Student: Which surface does this nanobody cover on its target, a VapC family toxin of a type II toxin-antitoxin system from Streptosporangiaceae?

Target: MSAPAQERSSVRLLEEPEGPPLLPSTILIEAGWTINRHMGPAVHAQFLDLITEEFELVDLLPVDVRRMAELVRLYKDARLDPADVSVVAVAERLGITQIATIDRRDFTLIRPRHVSAFRLLPEVFV

Starting nanobody: DVQLQASGGGSVQAGGSLRLSCVASQNVSRFYVVGWYRQVPGSQRERVALIEKDRILYAGSVEGRFTISRDNAKNSIYLQMNNLKPEDSAVYYCRAINNNEYWGQGTQVTVSS

In silico complex, binder last:
């Protein structure tokens, strides 16, 4: 398993038809920790430089944190990844239905309140 | 707490235009997010347009036809709807978010072919 593959599994993006992908700031911190630990601070700094050029950051609002608490309680048996819960809350707030992620589990389990199901990218076929 | 009053709906023929207005009881500059949603009976509300800071998001089905804006001096949020289609018929709700989420009461838009 290479570091690039693990690095991609840490990144989750909110996708819109136009404009740059949106990166929740919670993912910035989680991915940054993984990159720094596995590839060192020089690569971590390069990642941070890329963020401002390729993505648009989206911060949490208090309404998102309350929604996250609701989701954690509702799905307590699934032990959802906290970063994934934050992505769902932001997506609901912004009305975004597409998520780019390699790790699909939590996003297939959670039923968002604004759409019947997320569209996960890349798509998976037989 | 916060009151949102939506207006400007009505009936129009396909290809026509309408301008929706939403007046807030607080200065609209104090909201992190403002937007317009619409709902057809039996469906969930869907995002039509939304402003967060400098970011504006539109539903793909309205891109290029609808324009969201806000006017801090008039404490208002607007949705200019051009080239209306029958599938745009719905109740339109304005939305605002600060530490809490607020919705307007809705205004009906009906587009006839």
């Amino acid at each position: 398993m290479s570091a690039p593959a693990q690095e991609r599994s840490s990144v989750r993006l909110l996708e819109e038809p136009e404009g740059p992908p949106l990166l929740p700031s919670t993912i910035l911190i989680e991915a940054g920790w993984t990159i720094n630990r596995h590839m060192g601070p020089a690569v971590h700094a390069q990642f941070l430089d890329l963020i401002t050029e390729e993505f648009e950051l989206v911060d949490l609002l208090p309404v998102d944190v309350r929604r996250m608490a609701e989701l954690v309680r509702l799905y307590k048996d699934a032990r959802l990844d906290p970063a994934d819960v934050s992505v769902v809350a932001v997506a609901e707030r912004l009305g975004i239905t597409q998520i780019a992620t390699i790790d699909r589990r939590d996003f297939t389990l959670i039923r968002p309140r604004h759409v019947s199901a997320f569209r996960l990218l890349p798509e998976v076929f037989v | 707490d916060v009151q949102l009053q939506a207006s400007g709906g009505g009936s129009v023929q396909a290809g026509g235009s309408l301008r929706l207005s939403c007046v807030a009881s607080q200065n609209v500059s104090r909201f992190y997010v403002v937007g317009w949603y619409r709902q057809v009976p039996g469906s969930q509300r869907e995002r039509v347009a939304l402003i967060e800071k400098d970011r504006i998001l539109y539903a793909g089905s309205v891109e290029g036809r609808f324009t969201i804006s806000r006017d801090n001096a008039k404490n208002s949020i607007y949705l200019q709807m051009n080239n209306l289609k029958p599938e745009d018929s719905a109740v339109y709700y304005c939305r605002a978010i600060n530490n809490n989420e607020y919705w307007g009461q809705g205004t009906q838009v009906t587009v006839s072919s």

Tutor: It covers helical residues, including L61's neighbour P62, R66, R93 and L94, along with nearby strands and loops bearing E16, E56 and R113. Numbering runs sequentially along each chain, with no antibody scheme. Every structure and outcome here is computed, and none is measured.

Student: The opening round substitutes Y32->D in the binder's CDR1. Is that a gain or a loss for binding?

Tutor: A predicted gain, so it becomes the incumbent, the best design so far. Aspartate rests against target L61 as tyrosine does, while binder V33 and E52 gain contacts with target R93 and L94, respectively. The smaller side chain may let its neighbours settle closer.

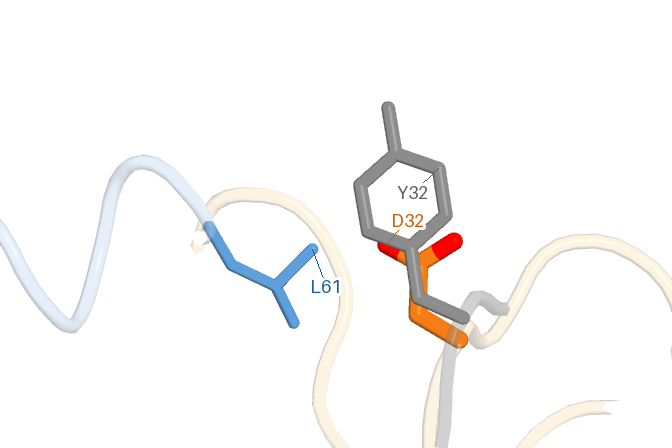
Y32->D beside target L61, with the old side chain gray, the new one orange and the target blue. Throughout, dashed lines are the polar contacts of just the one model drawn; some don't hold up in repeat predictions, and the text doesn't count them.

Student: Suppose E52->Y and L57->M are added in CDR2. Does the binder become poorer?

Tutor: No, it is predicted to be better, and both are kept. Position 52 trades a salt bridge with target R93 for packing on L22 and V58, still touching L94. Methionine keeps contact with target E16 but loses I96. Binder D32 now pairs with R93, and binder R55 shifts from the backbone of target L57 toward E18 and G19. An aromatic ring plausibly suits that hydrophobic patch, though this round cannot divide the credit.

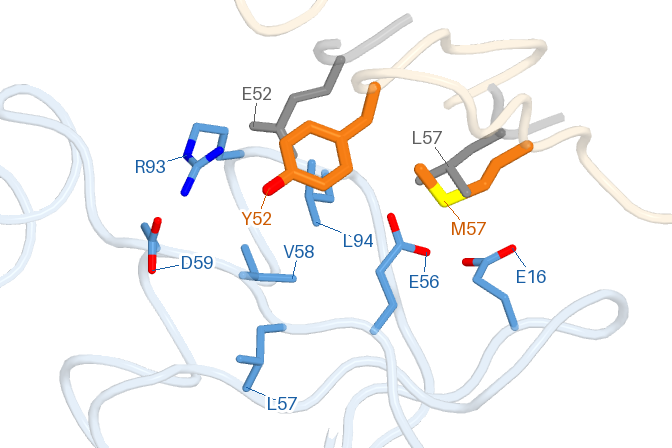
E52->Y and L57->M near target E16, V58, R93 and L94.

Student: Is the binder improved by R95->Y in CDR3?

Tutor: It appears not; predicted binding worsens. Arginine lies against target R93 and hydrogen bonds to the backbones of E92 and R93. Tyrosine keeps only the bond to R93, and binder R47 loses its bond to the target L94 backbone. Arginine's several donors probably serve those carbonyls better than one hydroxyl.

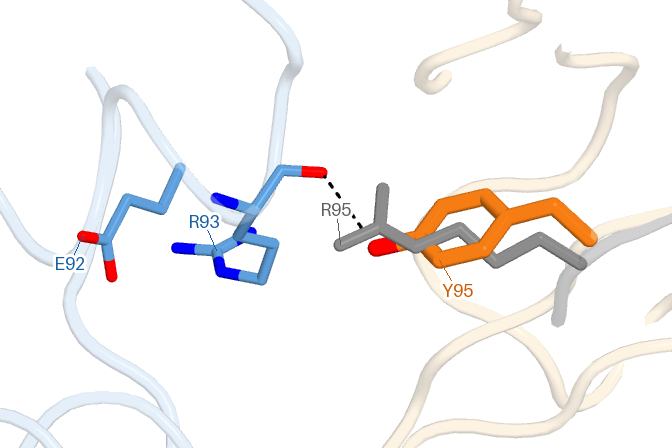
R95->Y near target E92 and R93.

Student: Explain what V33->T in CDR1 does.

Tutor: It enhances predicted binding and joins the incumbent. Valine and threonine, similar in size, both only graze target R93 and L94, so the contacts don't explain the gain.

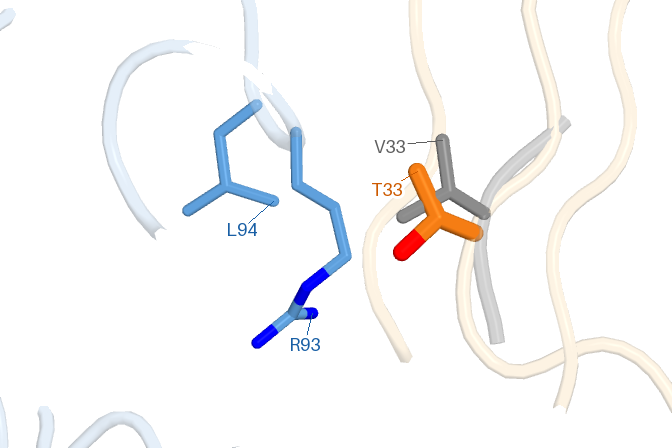
V33->T near target R93 and L94.

Student: Does L50->I in CDR2 make a better or a worse binder?

Tutor: A worse one, by prediction, so leucine stays. Both pack against target L94. Isoleucine branches nearer the backbone and may fit less well, but the contacts show no difference.

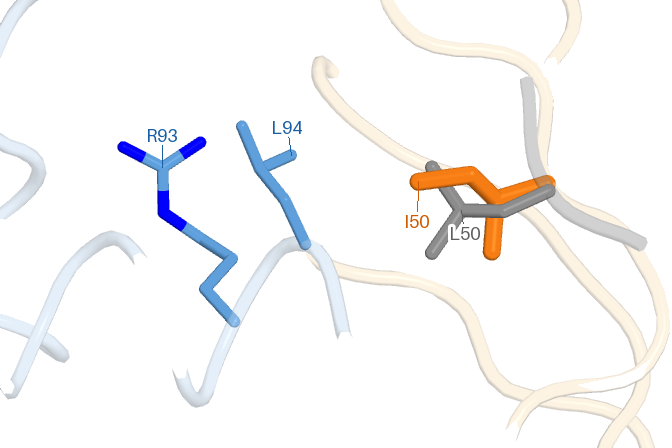
L50->I near target R93 and L94.

Student: Is T33->W a gain or a loss?

Tutor: A large predicted loss. Threonine lightly brushes target R93 and L94, whereas with tryptophan no reliable binding arrangement emerges. The likely inference is that there is too little room for so large a ring.

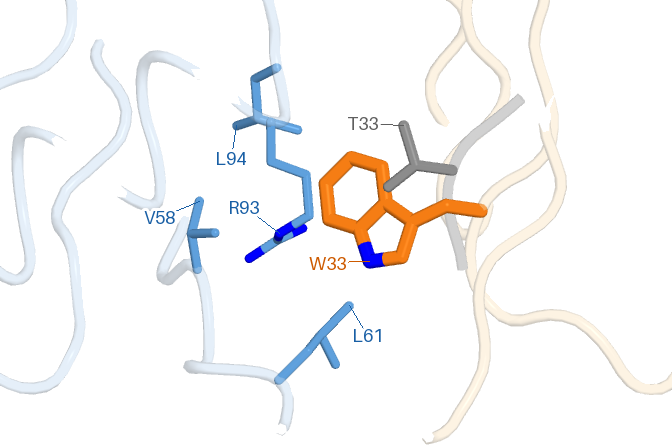
T33->W with target V58, L61, R93 and L94.

Student: Suppose R55->L in CDR2 and R95->N are both present. Is the binder poorer?

Tutor: Yes, far poorer in the prediction. Binder R55 forms a salt bridge with target E56, hydrogen bonds to the E18 and P20 backbones, and lies along G19, P20 and L22. Leucine retains only the L22 contact. Asparagine at 95 loses the hold on target E92 and R93 altogether. Both replacements seem to lack the needed reach, but their shares of the loss are unknown.

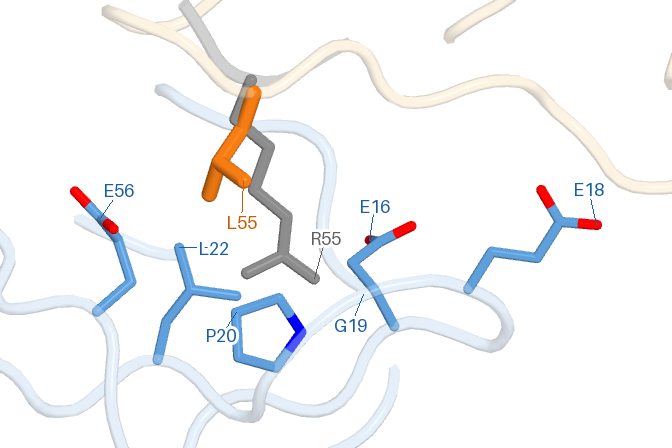
R55->L near target E18, G19, P20, L22 and E56.

Student: Is the binder improved by N99->R in CDR3?

Tutor: It appears not; predicted binding hardly changes, and the incumbent stands. Both residues touch target P62 and bond to R66 through their own backbone. Arginine adds a backbone-to-backbone bond with target V63, without evident benefit.

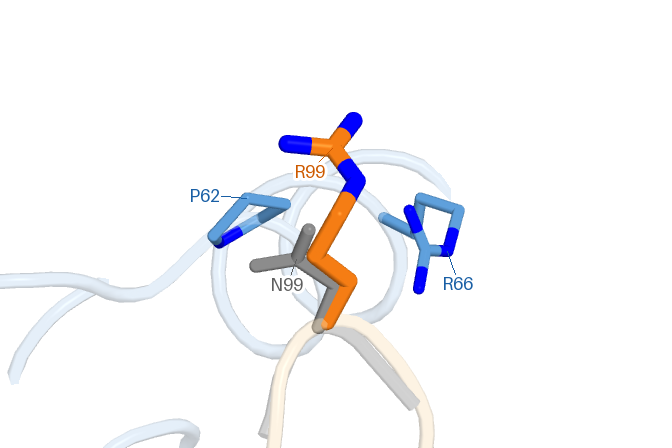
N99->R near target P62 and R66.

Student: Explain what L50->K with N99->T does.

Tutor: The pair severely impairs predicted binding. The incumbent's contacts, from 50 to target L94 and from 99 to P62 and R66, give way to a complex too uncertain to interpret. A charge against hydrophobic L94 is a plausible cause, but neither substitution is isolated.

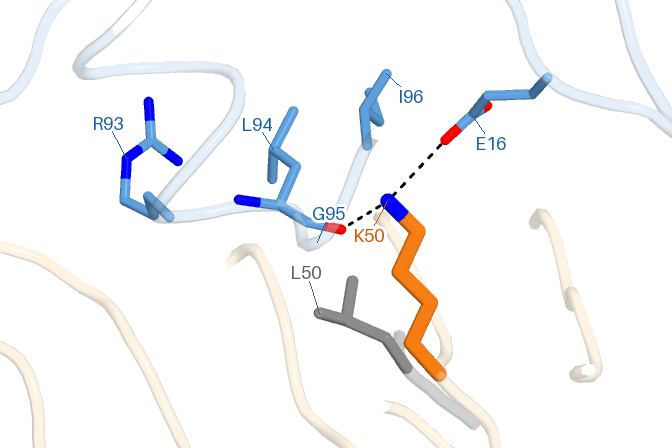
L50->K near target R93, L94, G95 and I96.

Student: Does L50->I with N100->D in CDR3 make a better or a worse binder?

Tutor: A worse one, as modelled. Isoleucine still touches target L94, and position 100 turns its hydrogen bond with target R66 into a salt bridge. Since L50->I also loses alone, the aspartate need not be harmful; it just fails to rescue the pair.

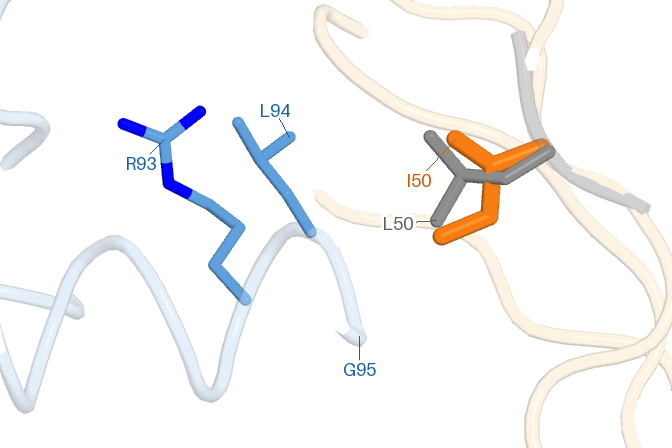
L50->I near target R93, L94 and G95.

Student: Is R30->S in CDR1 a gain or a loss?

Tutor: Seemingly neither; the prediction is a wash, and it is not kept. Neither residue touches the target consistently, which probably explains the indifference. Binder R47 gains a bond to the target G95 backbone, to no clear effect.

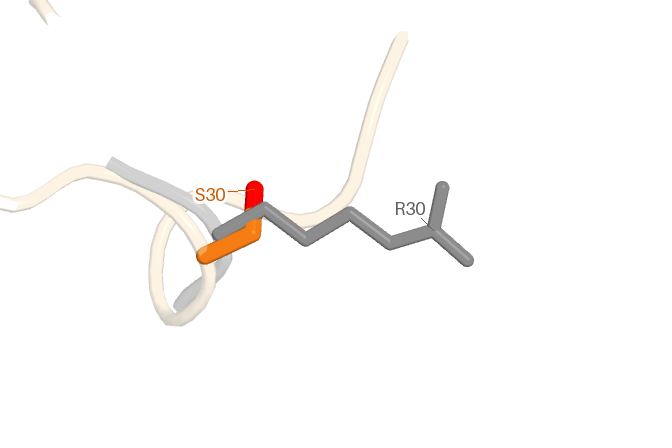
R30->S, with no target residue close enough to draw.

Student: Suppose Y52->F is present. Is the binder poorer?

Tutor: No, it is expected to be about as good, and tyrosine stays. Phenylalanine keeps the packing against target V58 and L94 and also touches L22. This suggests that the ring matters and the hydroxyl is dispensable.

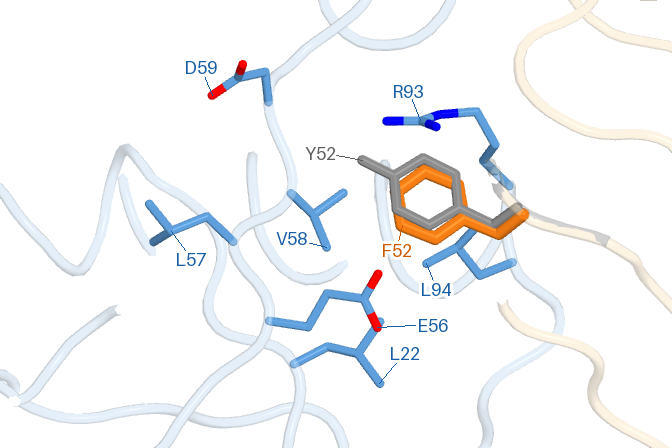
Y52->F near target L22, V58, R93 and L94.

Student: Is the binder improved by Y52->E?

Tutor: It appears not; predicted binding worsens greatly. Glutamate regains its salt bridge with target R93 and still touches L94, but loses V58. Binder D32 loses its own bridge to R93, and binder R55 lets go of target E18 and G19. This reversal isolates position 52 and supports crediting the ring in the earlier pair. The two acids may compete for one arginine.

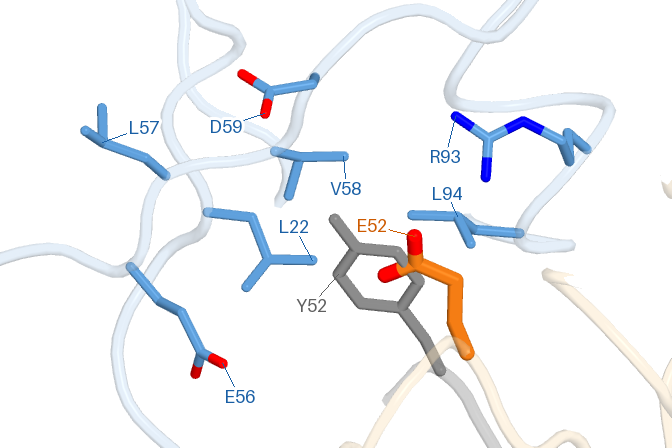
Y52->E near target L22, V58, R93 and L94.

Student: Explain what D32->P does.

Tutor: It impairs predicted binding. Proline still rests on target L61 but cannot form the salt bridge with R93, and binder R95 loses its bond to the target E92 backbone. The missing charge is a likely cause, though proline may also reshape the loop.

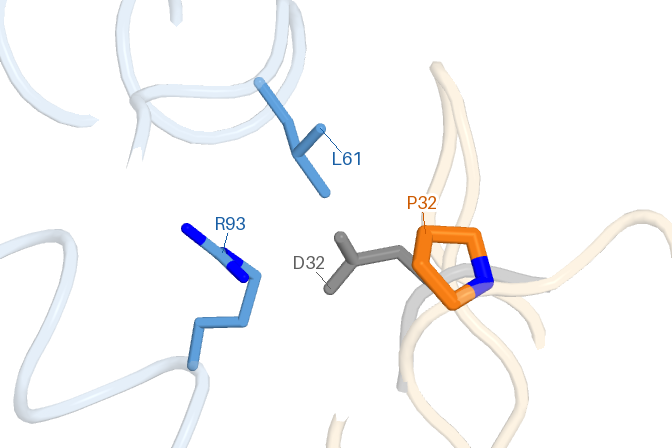
D32->P near target L61 and R93.

Student: Does N99->D make a better or a worse binder?

Tutor: Neither; it is predicted to stay comparable, and asparagine remains. Aspartate keeps the contacts with target P62 and R66 and adds a backbone bond with V63, just as arginine does. With either charge tolerated, this position seems to work largely through its backbone.

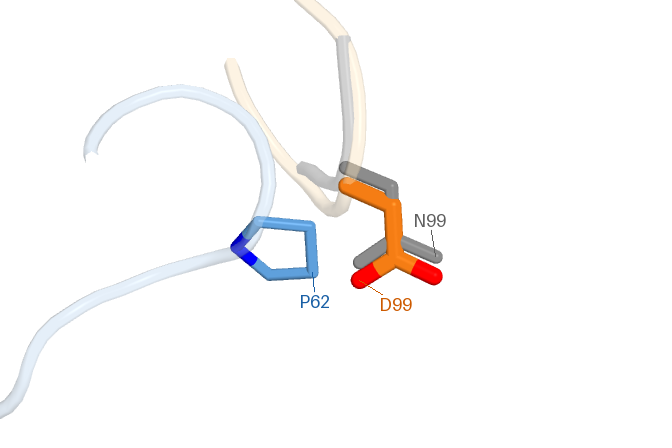
N99->D beside target P62.

Student: Is Y52->D with N99->Y a gain or a loss?

Tutor: A predicted loss. Tyrosine at 99 keeps the old contacts and adds packing on target R66. Aspartate at 52 leaves target V58 and pairs with R93, while binder D32 loses that partner and binder R55 loses target E18 and G19. The resemblance to Y52->E points to position 52, though the substitutions are not separated.

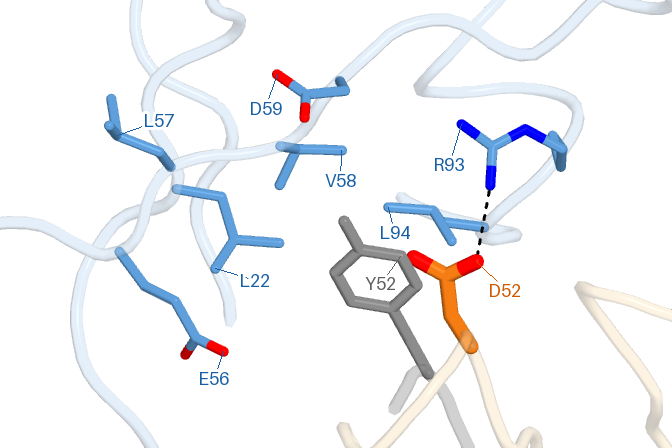
Y52->D near target L22, V58, R93 and L94.

Student: Which design is best overall?

Tutor: The one carrying Y32->D, V33->T, E52->Y and L57->M. It is predicted to bind far better than the start, with moderate confidence in the modelled interface.

Final nanobody: DVQLQASGGGSVQAGGSLRLSCVASQNVSRFDTVGWYRQVPGSQRERVALIYKDRIMYAGSVEGRFTISRDNAKNSIYLQMNNLKPEDSAVYYCRAINNNEYWGQGTQVTVSS

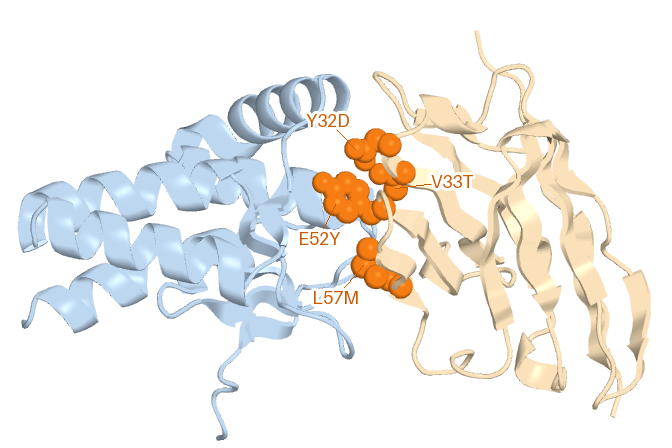
The whole final complex, with the target pale blue, the binder pale orange and the side chains that differ from the start as orange spheres.

Student: What does this target want from a binder?

Tutor: The predictions favor an aromatic ring at binder 52 against target V58 and L94, with leucine at 50 also meeting L94. They favor aspartate at 32 paired with target R93, and a small residue at 33, where threonine does best. Arginine suits 55, reaching target E56 and the E18 and P20 backbones, and 95, reaching the E92 and R93 backbones.

Binder Q44, R47 and E101 add polar contacts with the target's loops, but they are never varied, and M57's own contribution is unresolved. Positions 30 and 99 tolerate the single substitutions tried.

The predictions disfavor an acid at 52, bulk at 33, proline at 32, isoleucine at 50 and tyrosine at 95. Lysine at 50 and shorter replacements for the two arginines are also suspect, on evidence from paired substitutions only.